The target is an Hpt domain-containing protein from Alphaproteobacteria. Hpt domains are helical bundles that typically relay phosphoryl groups in bacterial signalling.

Target sequence: MTSESTWDESIVLDVAHLDGYTGGDTELAREVLKIFIDNAPSYLADLGDADCQSWRSSAHKLKGAARGIGAWRLARAAERAEFLGEPAANDDRRVAILKEMSARLEQLKERIQSF

The site spans several helices and a short loop, mixing hydrophobic side chains and glycines with polar and charged residues. An 80-residue minibinder meets it mainly through its third and fourth helices.

Starting binder: MDKKKAKILKKAKKELEKAKSEEELFKVFKKVAKTVNDKIVKRMRKMADYAVDENIDFEDLKDFMIFLFEVIVKRAEKKQ

Co-folded model of the target and the binder:
């Protein structure tokens, strides 16, 4: 374990974590998850369009949102994107991590639909 | 919504980004609550209380609040 996190990357959505924030208010939890799903594609598109100077902050935004709702699997991918720092626009690592983040976001959408 | 409220909310988001303590976060939440009527804003204090009770890292709480705030701003702008 590092100071970075105690969360398990294999967990698509930690419902207990979100339930703690919402105090057991399932309607509020659904609204928070809807906000995330409505906005995560925009954050991902912004990251894909980021220049090298804005890449880290763009990845950080998605990481923060995903960690907030307990989406540990997606959050770790966003963290790895953030760790690239300031990659040039043609860096193949940008394409690879964006593809991974997109796949994990789809897993999250499917998990949320089974609620 | 008028442009004055939108400008106030954008400034509040920047204050959130600079906040270094829960007290600074709460100051911004109070300003947002005066500017918009949103269910999430009404619950933000309880969310912060949970984070304190569970020793959730301040930076994690702050990042989550910034995300929710950006969405609240967009929702307020669309109500125009």
């Amino acid at each position: 374990m590092t100071s970075e996190s105690t969360w398990d990357e294999s967990i698509v959505l930690d419902v207990a974590h979100l339930d703690g924030y919402t105090g057991g208010d399932t309607e509020l939890a659904r609204e928070v998850l809807k906000i995330f799903i409505d906005n995560a594609p925009s954050y991902l598109a912004d990251l894909g369009d980021a220049d090298c100077q804005s890449w880290r902050s763009s990845a950080h935004k998605l990481k923060g949102a995903a960690r907030g709702i307990g989406a540990w699997r997606l959050a770790r991918a966003a963290e790895r994107a953030e760790f690239l720092g300031e990659p040039a626009a043609n860096d193949d690592r940008r394409v690879a991590i964006l593809k991974e983040m997109s796949a994990r976001l789809e897993q999250l959408k499917e998990r949320i639909q089974s609620f | 919504m008028d442009k004055k409220k939108a400008k106030i909310l954008k400034k509040a988001k920047k204050e959130l980004e600079k906040a270094k303590s829960e007290e600074e976060l709460f100051k911004v939440f109070k300003k947002v609550a005066k500017t918009v009527n949103d269910k999430i804003v009404k619950r933000m204090r309880k969310m912060a209380d949970y984070a304190v009770d569970e020793n959730i890292d301040f930076e994690d709480l702050k990042d989550f609040m910034i995300f929710l705030f950006e969405v609240i701003v967009k929702r307020a702008e669309k109500k125009q």

Every structure and change in binding described here comes from computation, not measurement. Each variant is built on the best design so far, called the template, and compared with it. Mutations are always in the binder.

## Positions 63 and 71

The first variant has asparagine in place of Asp63, which hydrogen-bonds to target His60, and aspartate in place of Val71, which rests against target Ile35. Carrying both, the binder is predicted to attach more firmly, and it becomes the template. Asn63 keeps the hydrogen bond, while Asp71 stays against Ile35 and adds a hydrogen bond to target Asn39. That new polar partnership may explain the gain.

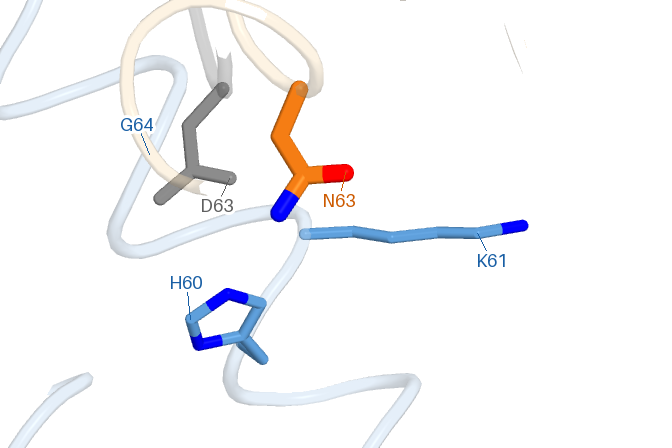
Asparagine in place of binder Asp63 near target His60, Lys61 and Gly64, with the old side chain gray, the new one orange and target residues blue. Only one of the repeated predictions is pictured each time, with dashes for its possible hydrogen bonds; some don't hold up in repeat predictions, and the text doesn't count them.

## Positions 50 and 63

Asparagine goes in place of Tyr50, which lies against target Gly20 and Tyr21, and aspartate in place of Asn63, the partner of target His60. Judged against the template, the pair improves predicted binding and is carried forward. Asn50 hydrogen-bonds to the backbone of target Tyr21, Asp63 still bonds to His60, and binder Arg43 gains a salt bridge with target Glu31. Exposed backbone plausibly suits a small amide better than a ring.

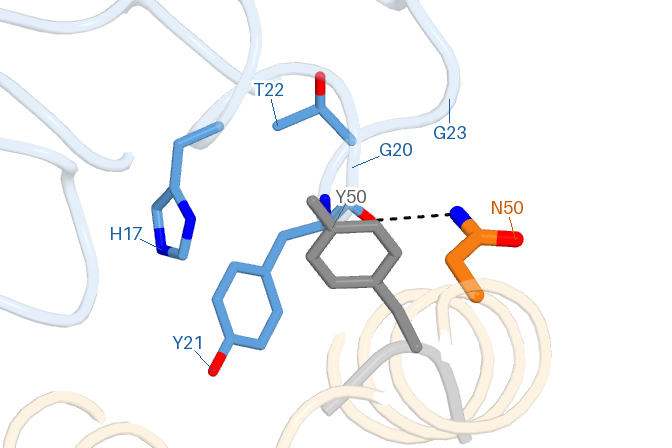
Asparagine in place of binder Tyr50, with target His17 and Gly20 through Gly23.

## Positions 61 and 63

This variant puts aspartate in place of Leu61, which grazes target Tyr21, and glutamate in place of Asp63, bonded to target His60. Our calculations indicate that this strongly disfavors the complex, so the template stands. Asp61 hydrogen-bonds to Tyr21, but Glu63 touches His60 without bonding to it. The lost bond may matter, as may putting a charge where leucine probably supports the binder's own core.

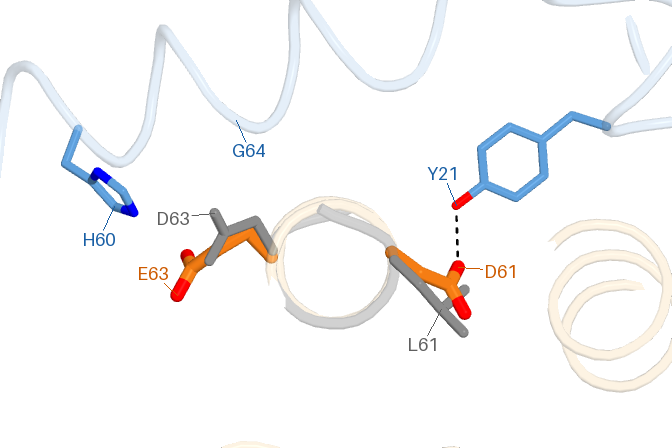
Aspartate and glutamate in place of binder Leu61 and Asp63, with target Tyr21, His60 and Gly64.

## Positions 63 and 68

Glutamate again goes in place of Asp63, beside target His60, now with methionine in place of Leu68, which contacts target Ile35. Predicted affinity declines, and neither is kept. Met68 additionally reaches target Val32, but Glu63 moves to target Gly64, and binder Phe64 and Phe67 lose some packing. Both Glu63 variants lack the His60 hydrogen bond, suggesting that glutamate is too long here.

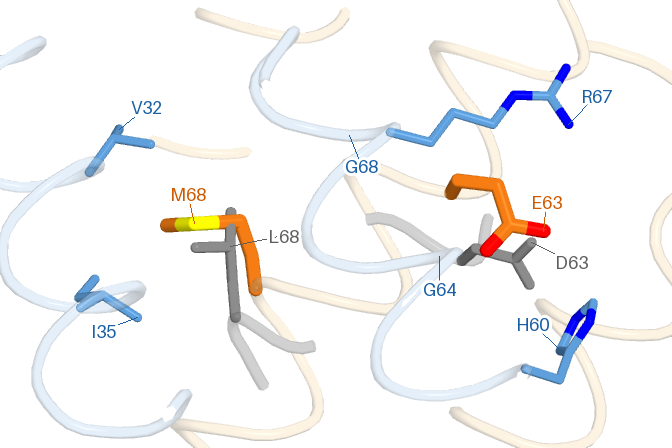
Glutamate and methionine in place of binder Asp63 and Leu68, with target Val32, Ile35, His60, Gly64, Arg67 and Gly68.

## Positions 43 and 74

Valine goes in place of Arg43, which touches target Leu28 and pairs with Glu31, and arginine in place of Lys74, which hydrogen-bonds to target Asn39 and Ser42. The computed verdict on binding is strongly unfavorable, leaving the template unchanged. Val43 contacts target Leu28 and Val32, and Arg74 retains only the Asn39 bond. Losing the Glu31 salt bridge without a replacement may be costly, and binder Met47 also slips off Leu28 and Val32.

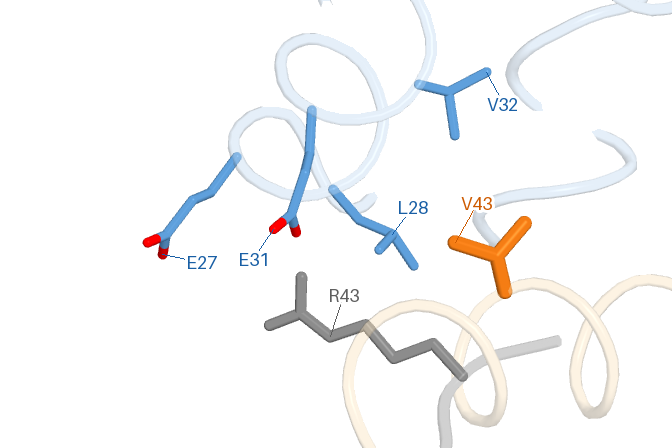
Valine in place of binder Arg43, with target Glu27, Leu28, Glu31 and Val32.

## Positions 18 and 67

Here glutamate goes in place of Lys18, which has no lasting target contact, and tryptophan in place of Phe67, nestled among target Ile35, Phe36, Asn39, Tyr43 and Ala65. The model expects a much looser binder, and the variant is dropped. Glu18 remains clear of the target. Trp67 hydrogen-bonds to Tyr43, but the pose shifts and binder Arg43 and Met47 lose contacts. The larger ring probably overfills its pocket.

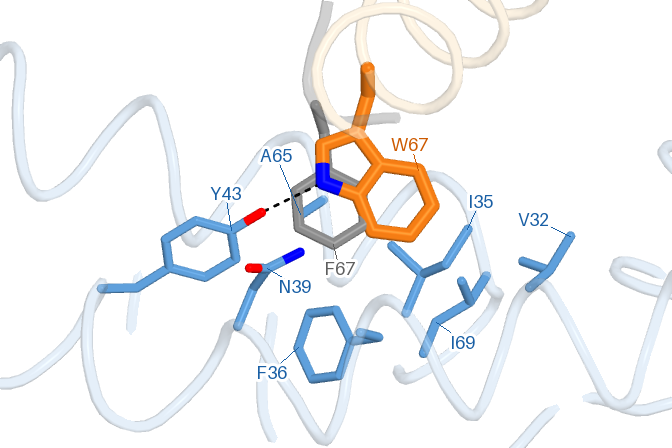
Tryptophan in place of binder Phe67, with target Val32, Ile35, Phe36, Asn39, Tyr43, Ala65 and Ile69.

## Positions 47 and 71

Tryptophan goes in place of both Met47, which spans target Tyr21, Leu28 and Val32, and Asp71, the partner of target Asn39. So equipped, the binder is expected to attach far less firmly, and the template stays. Trp47 touches target Tyr21 and Thr22 but misses Leu28 and Val32, while Trp71 contacts only target Ile35. Rigid bulk seems a poor substitute for a flexible chain and a hydrogen-bond acceptor.

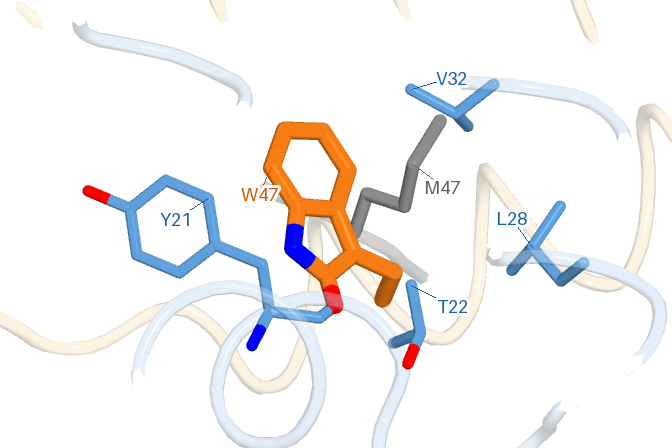
Tryptophan in place of binder Met47, with target Tyr21, Thr22, Leu28 and Val32.

## Positions 54 and 65

Tyrosine goes in place of Glu54, a loop residue against target Gly20, and leucine in place of Met65, which brushes target Tyr21. Relative to the template, predicted binding is diminished, so both are discarded. Tyr54 still contacts Gly20, Leu65 has no stable target contact, and binder Asp60 loses packing against target Arg67. These modest changes do not clearly explain the decline.

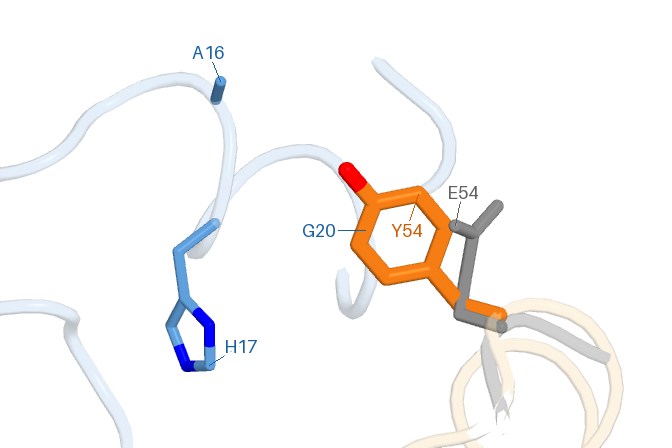
Tyrosine in place of binder Glu54, with target Ala16, His17 and Gly20.

## Positions 50 and 54

Tyrosine returns in place of Asn50, which bonds to the backbone of target Tyr21, with glycine in place of Glu54, next to target Gly20. The calculations strongly disfavor this complex, and the template holds. Tyr50 spreads over target Tyr21, Thr22 and Gly23 without the backbone bond, and Gly54 loses contact. This again suggests a preference for asparagine at 50, although glycine may also loosen the binder's loop.

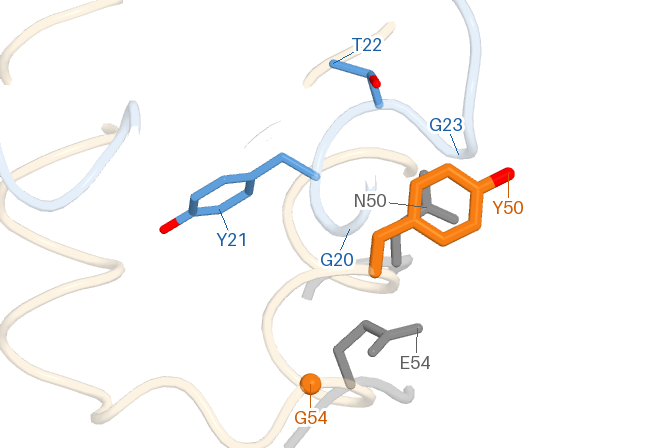
Tyrosine and glycine in place of binder Asn50 and Glu54, with target Gly20 through Gly23.

## Positions 43 and 70

Methionine goes in place of Arg43, paired with target Glu31, and tyrosine in place of Glu70, which hydrogen-bonds to target Tyr43 and pairs with target Lys61. Modelled affinity falls steeply, and neither advances. Met43 contacts target Leu28 and Val32, and Tyr70 simply leans on target Tyr43. Both mutations trade charge pairing for packing, apparently a poor exchange here.

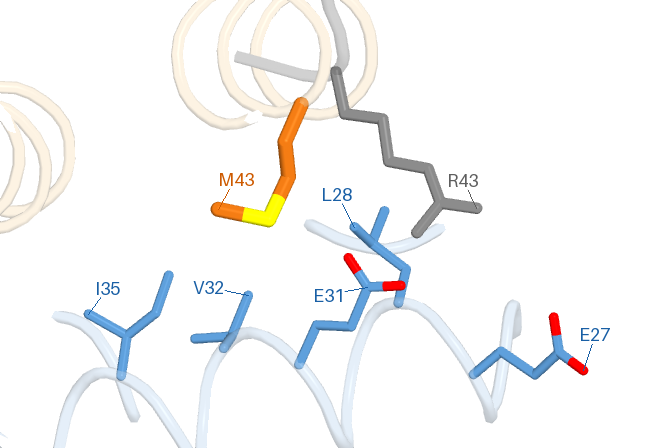
Methionine in place of binder Arg43, with target Glu27, Leu28, Glu31, Val32 and Ile35.

## Positions 60 and 74

Glutamate goes in place of Asp60, which forms a salt bridge with target Arg67, and arginine in place of Lys74, bonded to target Asn39 and Ser42. For this pair the predicted verdict is favorable, making it the new template. Glu60 keeps the salt bridge and hydrogen-bonds to target His17 and Tyr21, while binder Asp57 also pairs with Arg67. Arg74 bonds only to Asn39, so glutamate's longer reach is the likelier benefit.

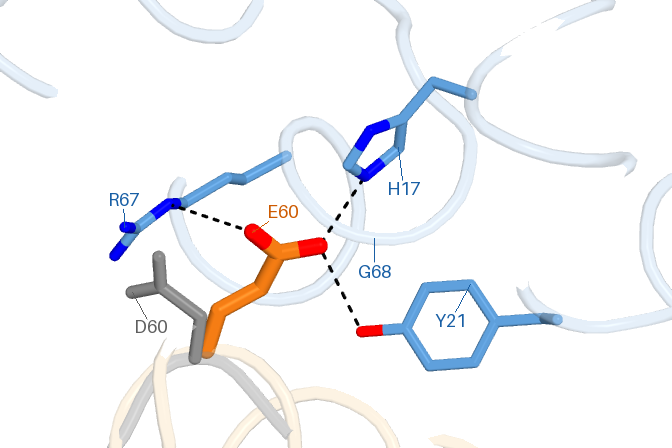
Glutamate in place of binder Asp60, with target His17, Tyr21, Arg67 and Gly68.

## Positions 61 and 71

Phenylalanine goes in place of Leu61, at the fringe of target Tyr21, and tyrosine in place of Asp71, which touches target Ile35 and bonds to Asn39. The prediction is a looser binder, so the template remains. Phe61 makes no more of Tyr21 than leucine does, and Tyr71 keeps only the Ile35 contact. As with tryptophan, the missing Asn39 bond is a plausible cause.

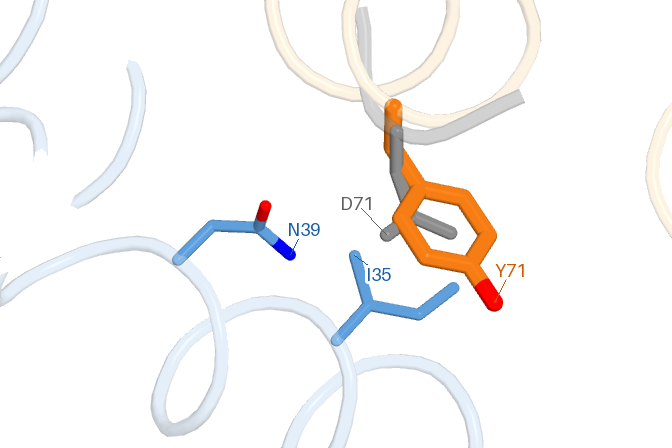
Tyrosine in place of binder Asp71, with target Ile35 and Asn39.

## Positions 43 and 51

Tyrosine goes in place of Arg43, now paired with target Asp25 and Glu31, and lysine in place of Ala51, which sits against target Tyr21. With these mutations the binder is predicted to hold far less firmly, and they are set aside. The binder's new Tyr43 contacts target Tyr21, Thr22, Leu28 and Val32, while Lys51 finds no regular partner. The ring gives up arginine's salt bridges and may crowd out binder Met47, which leaves Leu28 and Val32.

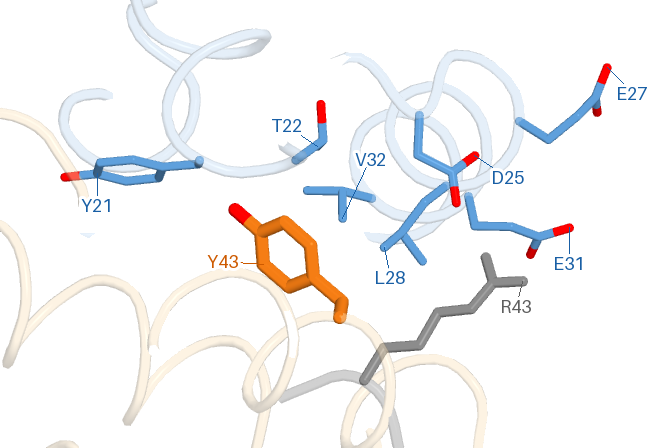
Tyrosine in place of binder Arg43, with target Tyr21, Thr22, Asp25, Glu27, Leu28, Glu31 and Val32.

## Positions 40 and 60

Methionine goes in place of Ile40, which contacts target Ile35, and phenylalanine in place of Glu60, which links target His17, Tyr21 and Arg67. Compared with the template, computed binding weakens, and neither is retained. Met40 only skims the surface. Phe60 lies against target Arg67 and Trp72, but a ring cannot reproduce glutamate's hydrogen bonds or salt bridge, which probably contributes.

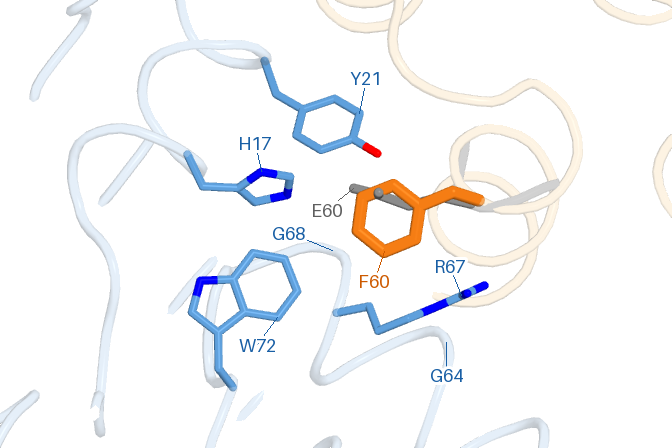
Phenylalanine in place of binder Glu60, with target His17, Tyr21, Gly64, Arg67, Gly68 and Trp72.

## Positions 40 and 43

Threonine goes in place of Ile40, against target Ile35, and valine in place of Arg43, which touches target Leu28 and pairs with Asp25 and Glu31. The calculations favor this complex, and it becomes the template. Thr40 and Val43 both contact Ile35, binder Lys46 takes up a salt bridge with Glu31, and binder Asn50 moves its backbone bond to target Thr22. Valine fared badly in an earlier variant, so context seems decisive: smaller side chains at both positions may let the helix resettle, with Lys46 supplying the charge.

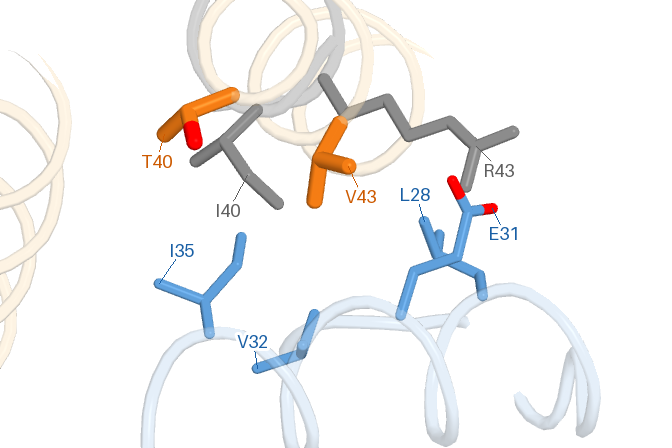
Threonine and valine in place of binder Ile40 and Arg43, with the old binder laid onto the new pose and target Leu28, Glu31, Val32 and Ile35 shown.

## Positions 61 and 71 again

Valine goes in place of both Leu61, scarcely in contact with target Tyr21, and Asp71, bonded to target Asn39. Predicted affinity drops sharply, and the template stands. Val61 sits against Tyr21, and Val71 touches target Ile35 and Asn39 without a hydrogen bond. Binder Lys46 also loses its salt bridge with target Glu31. Every replacement of Asp71 sacrifices the Asn39 bond, a likely shared cost.

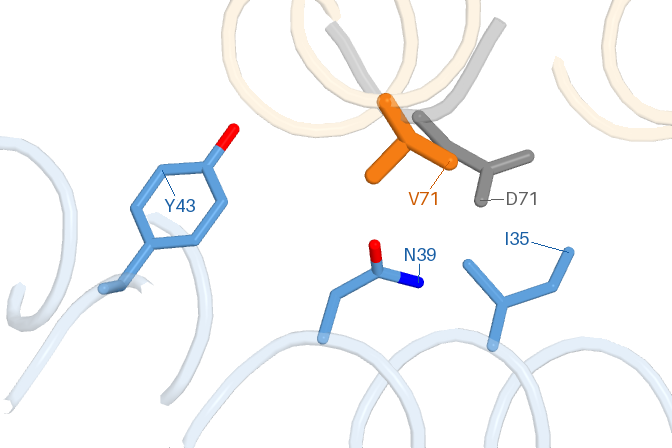
Valine in place of binder Asp71, with target Ile35, Asn39 and Tyr43.

## The resulting design

The best design carries Thr40, Val43, Asn50, Glu60, Asp71 and Arg74. It is predicted to bind far better than the starting binder, with a confidently modelled interface.

Final binder: MDKKKAKILKKAKKELEKAKSEEELFKVFKKVAKTVNDKTVKVMRKMADNAVDENIDFEELKDFMIFLFEDIVRRAEKKQ

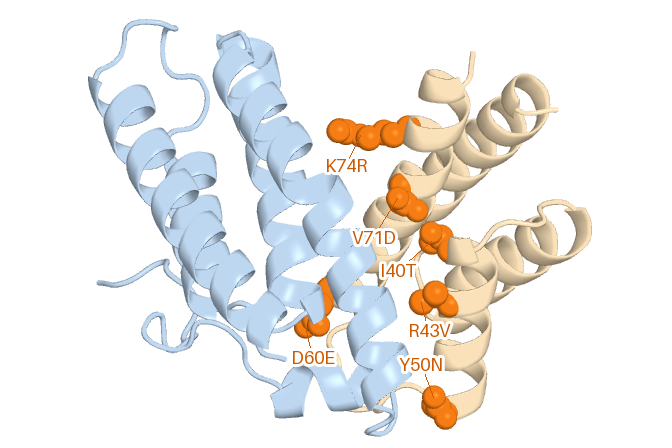
The whole final complex, with the target pale blue, the binder pale orange and side chains that differ from the start as orange spheres.

## What this target wants

Because mutations come in pairs, individual preferences are inferences. The predictions favor a hydrophobic center of moderate bulk. Binder Met47 and Phe64 cover target Tyr21 and Val32, Leu68 meets target Ile35, and Phe67 fills the pocket by target Phe36 and Ala65.

Around it, they favor polar side chains of the right length: binder Glu60 for target His17, Tyr21 and Arg67, Asp63 or asparagine for target His60, Asp71 for target Asn39, and Asn50 for the backbone around target Tyr21 and Thr22. Target Glu31 appears to want a positive partner, either binder Arg43 or, when positions 40 and 43 are small, Lys46.

The predictions argue against tryptophan at binder positions 47 and 67, glutamate at 63, replacing Leu61, and aromatic or hydrophobic residues at 50, 60, 70 and 71, where extra packing does not appear to repay lost polar bonds.